Scientist: What is the target, and where does the binder sit on it?

Colleague: It is a DUF3168 domain-containing protein from the Streptococcus dysgalactiae group. An 88-residue minibinder lays its third and fourth helices across several strands and neighbouring loops. Every structure here is predicted, and every effect on binding is computed from those models rather than measured.

Scientist: The target sequence is MESVIKHIINTCSAVVQTYFRVNPNEVPSYPYAVFTYQESGIEWEQDGCYIDIDLFDNQGTDDSRIEATLNQLKNIMKHHSVMLDDCYLRFQFSGANIIDTMSDTLQRRNIRLYLIIDWRN

The starting binder is GIELTPEDIAKFKANPEAIRPASAAFKKVLADHGYESLDDVEDDDVYDEALDALRDFLFAIWDVAKELGYTPEDMADLALRLAEELDQ

What holds them together?

Colleague: Binder Leu58, Phe59, Trp62 and Met75 gather around target Met83, with the first two also covering Tyr88. Binder Asp52, Arg55 and Asp63 form salt bridges with target Arg90, Asp118 and Arg120, respectively. Each design is built on the best so far, the reference, and compared with it.

Scientist: Would Arg55Val/Phe59Tyr/Pro72Asn tighten or loosen the grip on the target?

Colleague: Loosen it, by prediction. In the reference, Arg55 pairs with target Asp118, Phe59 nestles among Met83, Tyr88 and Trp119, and Pro72 touches Leu84. The variant cannot be placed reliably, and no single change can be blamed.

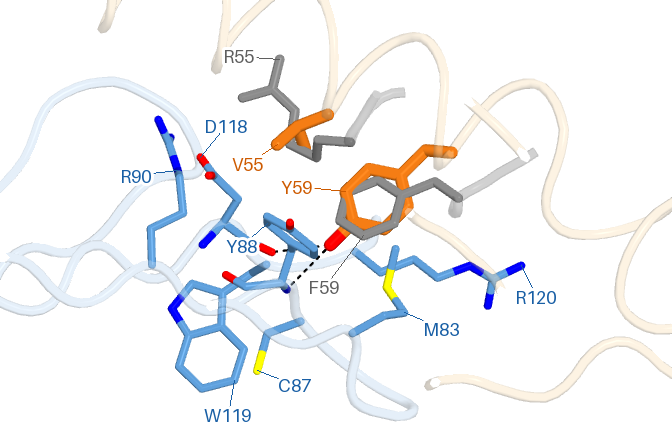
Phe59Tyr and Arg55Val, with old side chains gray, new ones orange, and target residues including Met83, Tyr88 and Asp118 blue. The close-ups each come from a single predicted structure, whose polar contacts are dashed; some don't hold up in repeat predictions, and the text doesn't count them.

Scientist: Say we engineer Asp48Glu/Phe59Ser into the binder. Gain, loss, or no real change in binding?

Colleague: A predicted loss, with no dependable binding geometry. Asp48 only grazes target Arg90, so the likelier cause is replacing the broad Phe59 ring with a small polar group.

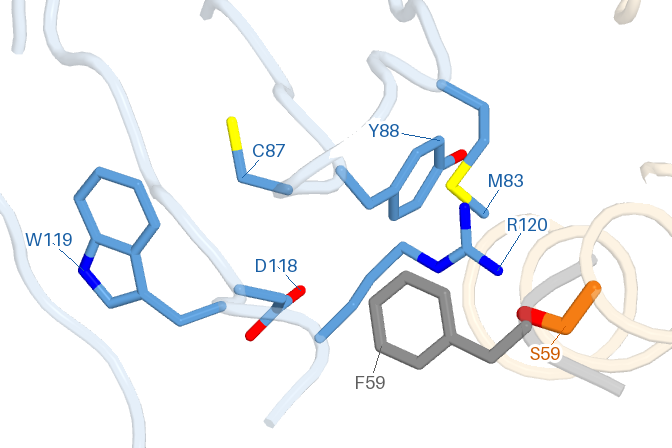
Phe59Ser beside target Met83, Tyr88 and Trp119.

Scientist: How would you describe the impact of Arg55Gln on binding?

Colleague: Negative, the model suggests. Arg55 lies against target Tyr88 and pairs with Asp118, despite the like charge of Arg90 nearby. The variant's placement is uncertain, but neutral glutamine cannot make that salt bridge, which probably outweighs any relief from repulsion.

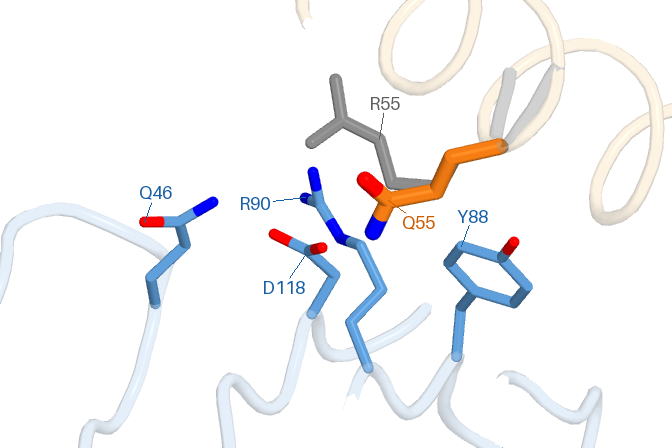
Arg55Gln, laid onto the reference's pose, near target Tyr88, Arg90 and Asp118.

Scientist: Would Asp48Pro tighten or loosen the grip?

Colleague: Neither, likely, going by the prediction. Both residues merely brush target Arg90, so there seems little to lose. The starting binder remains the reference.

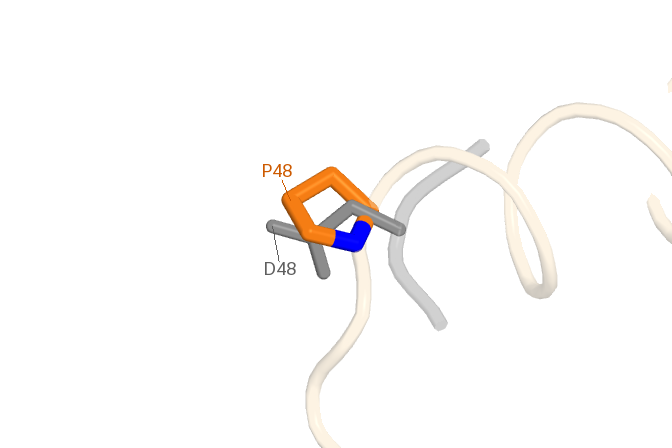
Asp48Pro on the binder.

Scientist: Say we introduce Leu51Ala. Gain, loss, or no real change?

Colleague: A computed gain, making this the new reference. Alanine still touches target Arg90, and hydrogen bonds appear from binder Asp44, Tyr47 and Asp48 to target His79, the His80 backbone and Gln92, respectively. The smaller side chain may let this end of helix 3 settle closer.

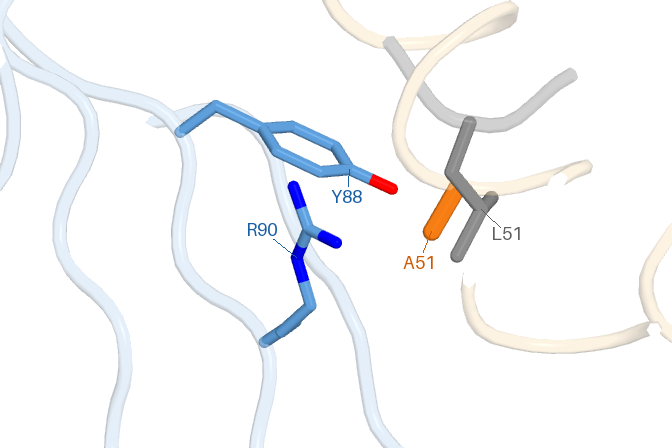
Leu51Ala beside target Tyr88 and Arg90.

Scientist: What is the impact of Phe59Trp?

Colleague: Strongly negative in the prediction, which finds no trustworthy pose. Phenylalanine fits among target Met83, Tyr88 and Trp119, where a larger double ring may not.

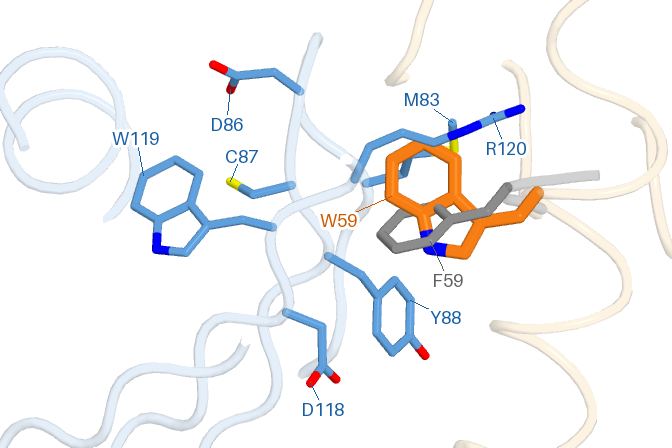
Phe59Trp among target Met83, Tyr88, Trp119 and Arg120.

Scientist: Does Asp52Ala/Arg55Pro tighten or loosen the hold?

Colleague: It is predicted to loosen it greatly, leaving the binder's position unresolved. The charges that pair with target Arg90 and Asp118 both go, and proline may also distort helix 3.

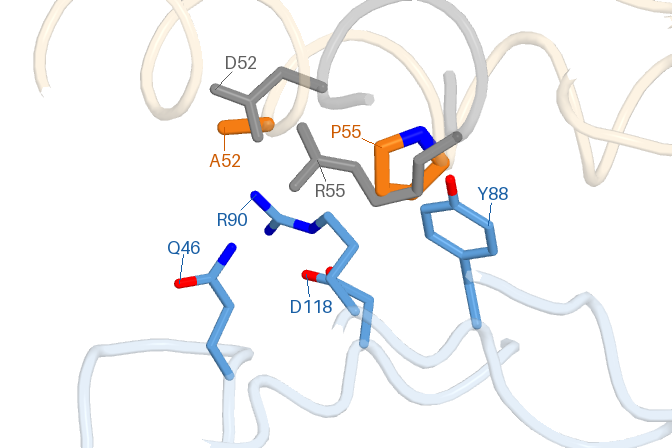
Asp52Ala and Arg55Pro near target Tyr88, Arg90 and Asp118.

Scientist: Suppose we make Leu58Val/Met75Ile. Gain, loss, or neither?

Colleague: A modelled loss. Val58 keeps target Tyr88 but no longer reaches Met83, which Ile75 still touches. Binder Pro72 and Glu73 pick up target Met83 and Val82, while the hydrogen bonds from Asp44 to target His79 and Tyr47 to target His80 disappear, as does Ala51's packing. The binder may tilt toward helix 4 at helix 3's expense.

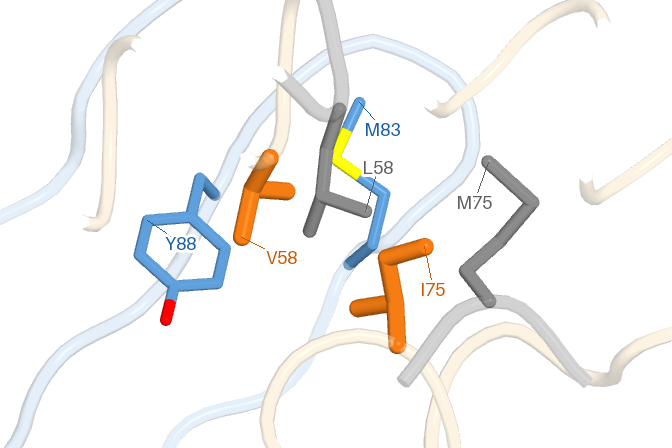
Leu58Val and Met75Ile beside target Met83 and Tyr88.

Scientist: How would you describe the impact of Glu42Ala/Tyr47Lys/Phe59His?

Colleague: Very negative, as computed, with no credible docking. Glu42 hardly meets the target, but Tyr47 hydrogen-bonds to the backbone of target His79 and His80, and Phe59 covers the central patch. Replacing those two aromatics plausibly costs most.

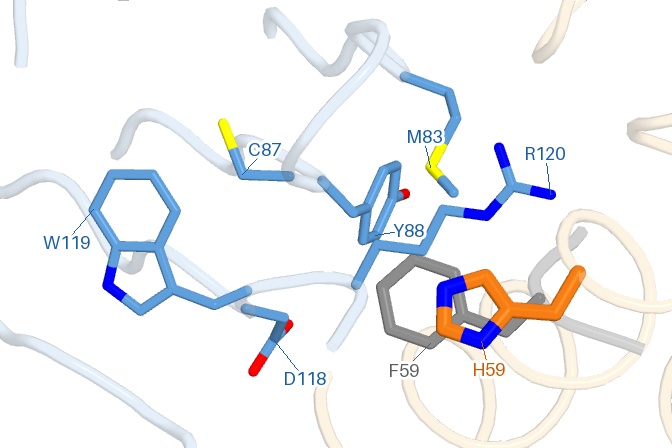
Phe59His among target Met83, Tyr88 and Trp119.

Scientist: Would Tyr47Trp tighten or loosen the grip?

Colleague: Tighten it, the model says, so it is carried forward. Tyrosine's hydrogen bonds give way to packing across target His79, His80, Ser81 and Arg90. This stretch of strand seems to reward a broad ring more than a hydroxyl.

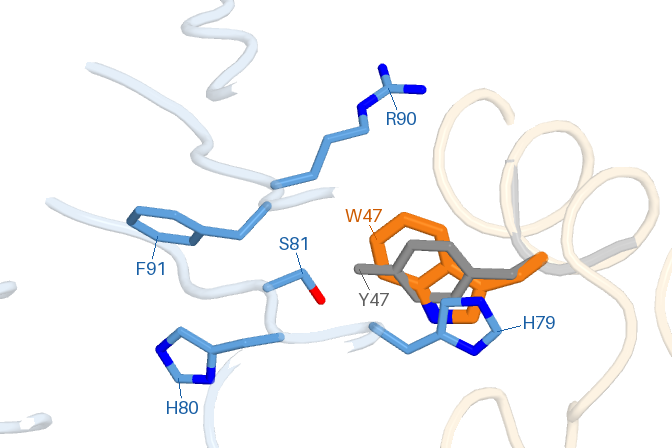
Tyr47Trp beside target His79, His80, Ser81 and Arg90.

Scientist: Say we add Trp62Tyr/Ala76Thr. Gain, loss, or no real change?

Colleague: A predicted gain, and both join the reference. Tyr62 keeps tryptophan's contacts with target Met83, Asp85 and Arg120 and adds a hydrogen bond to the Asp85 side chain. Binder Lys66 now pairs with that aspartate too. Thr76 just reaches target Met83, where alanine has no lasting contact. The polar contacts may explain the gain, though neither change is isolated.

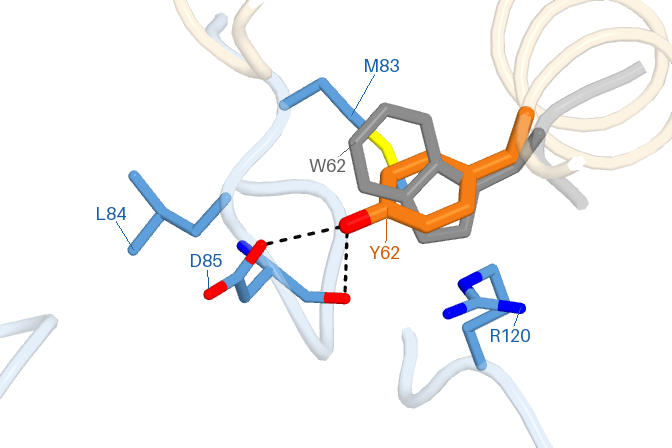
Trp62Tyr near target Met83, Asp85 and Arg120.

Scientist: What impact does Phe59Trp have on this reference?

Colleague: Negative, by prediction. Tryptophan keeps target Met83, Asp118 and Arg120 but loses Tyr88 and Trp119, and binder Asp52 ends up near the like charge of Asp118. The bigger ring apparently seats less well.

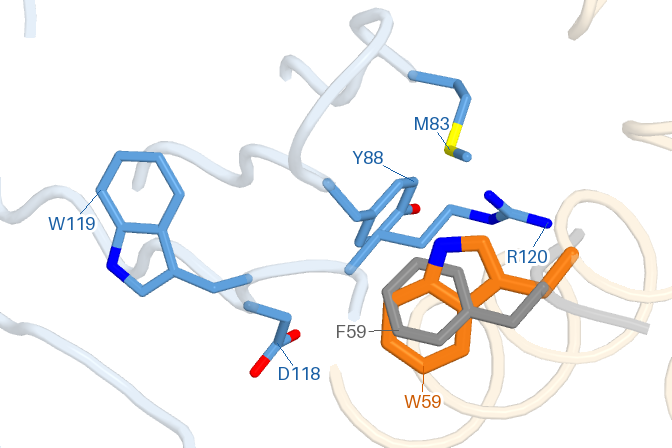
Phe59Trp with target Met83, Tyr88, Asp118 and Trp119.

Scientist: Would Asp74Glu/Leu80Lys/Ala83Pro tighten or loosen the grip?

Colleague: Tighten it, as modelled, and all three are kept. None of these helix 4 positions makes consistent contact before or after. Binder Pro72 gains packing against target Met83, and Thr76 a hydrogen bond to its backbone. The effect looks indirect, and the contacts don't reveal how it arises.

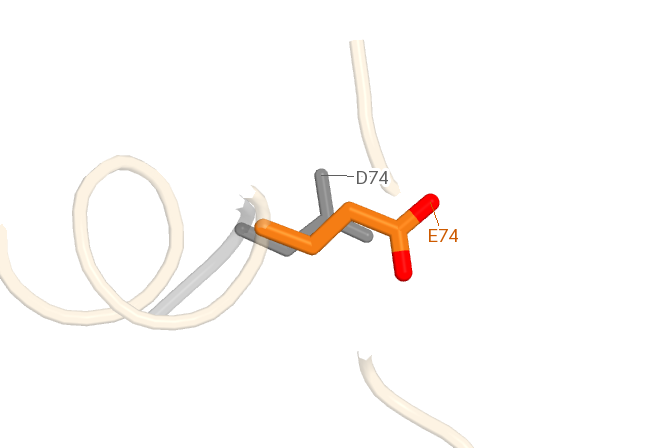
Asp74Glu on the binder.

Scientist: Say we put in Tyr62Asp. Gain, loss, or neither?

Colleague: An expected loss. Aspartate pairs with target Arg120 but gives up the ring's packing and its hydrogen bond to the Asp85 backbone. Binder Asp63 loses its own bridge to Arg120, Lys66 sits near that positive charge, and Thr76 loses its hydrogen bond. The new salt bridge seems merely to displace an existing one.

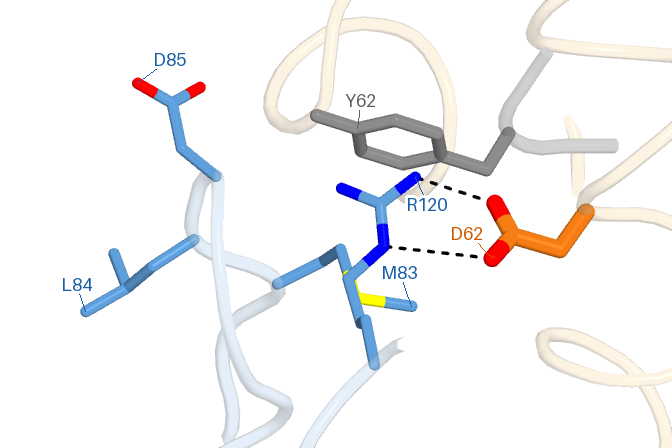
Tyr62Asp near target Met83, Asp85 and Arg120.

Scientist: How would you describe the impact of Trp47Tyr/Phe59Trp?

Colleague: Sharply negative in the model. Tyr47 hydrogen-bonds to target Ser81 and the His80 backbone but stops packing against them, while Trp59 loses target Asp118 and Trp119. Binder Ala51 gains a backbone hydrogen bond to target Tyr88, and Tyr62 loses packing against target Asp85. Both substitutes also fare worse in single comparisons, so both probably contribute.

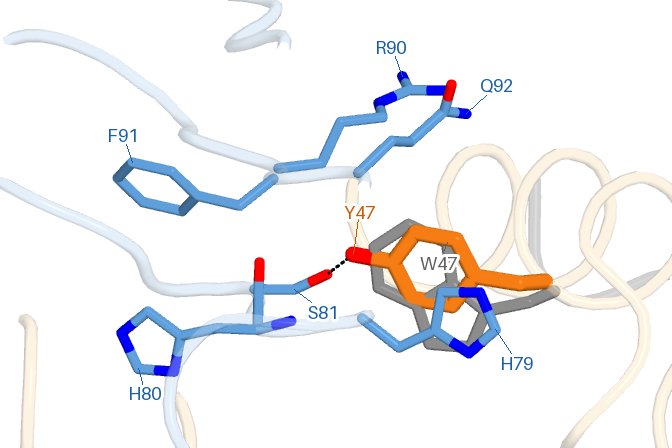
Trp47Tyr beside target His79, His80, Ser81 and Arg90.

Scientist: Does Tyr62His/Pro72Leu tighten or loosen the hold?

Colleague: It is predicted to loosen it. His62 keeps target Met83 and Arg120 but loses Asp85. Leu72 keeps target Leu84 and Asp85 but loses Met83, and binder Thr76's hydrogen bond goes too. Either change could unsettle the fit around this loop.

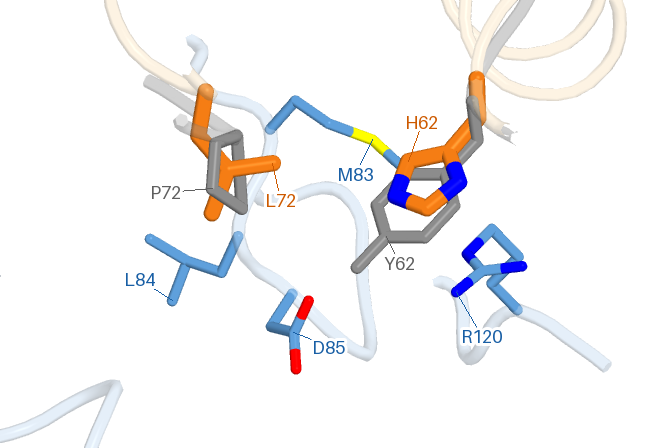
Tyr62His and Pro72Leu near target Met83, Leu84, Asp85 and Arg120.

Scientist: Say we engineer in Phe59Trp/Thr76Val. Gain, loss, or no real change?

Colleague: A large computed loss. Trp59 picks up target Cys87 but loses Asp118 and Trp119, and binder Asp52 again approaches the like-charged Asp118. Val76 rests against target Val82 and Met83 but lacks threonine's hydroxyl for bonding to the backbone, which may compound the ring's poor fit.

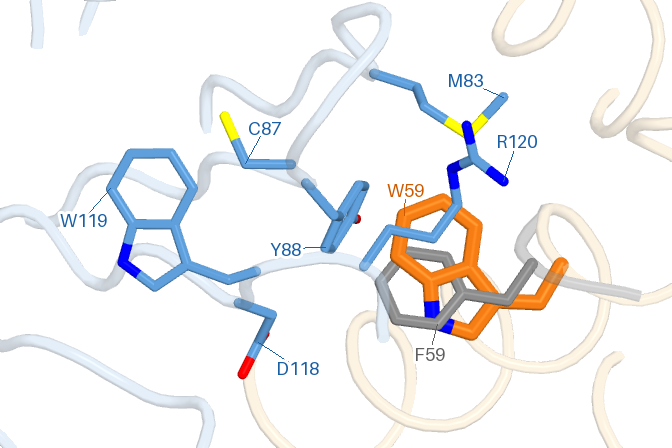
Phe59Trp among target Met83, Cys87, Tyr88 and Arg120.

Scientist: Which design comes out best overall?

Colleague: The one carrying Tyr47Trp/Leu51Ala/Trp62Tyr/Asp74Glu/Ala76Thr/Leu80Lys/Ala83Pro. It is predicted to bind far better than the start, with a confidently modelled interface. Its sequence is GIELTPEDIAKFKANPEAIRPASAAFKKVLADHGYESLDDVEDDDVWDEAADALRDFLFAIYDVAKELGYTPEEMTDLAKRLPEELDQ

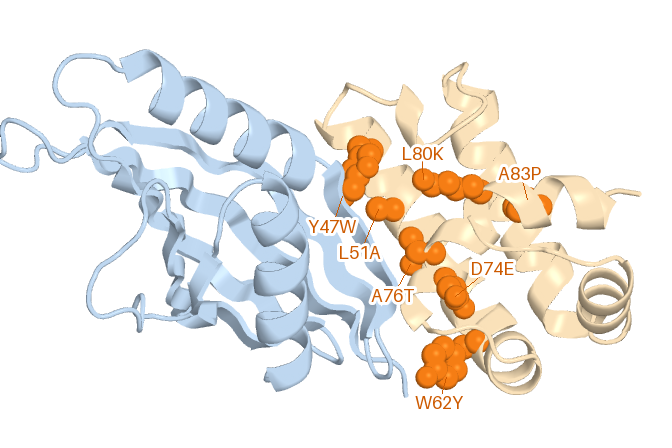
The whole final complex, with the target pale blue, the binder pale orange, and side chains that differ from the start as orange spheres.

Scientist: So what does this target want from a binder?

Colleague: The predictions favor aromatic rings matched to their sites: Trp47 across target His79 to Ser81, Phe59 among Met83, Tyr88 and Trp119, and Tyr62 by Asp85. They favor a small Ala51 against target Arg90, and keeping Leu58, Pro72 and the hydrogen-bonding Thr76 around target Met83. Binder Asp52, Arg55, Asp63 and Lys66 supply opposite charges to target Arg90, Asp118, Arg120 and Asp85, respectively. They argue against enlarging Phe59 or making it polar, removing the charge at binder position 55, or shrinking Tyr62 to a short polar side chain.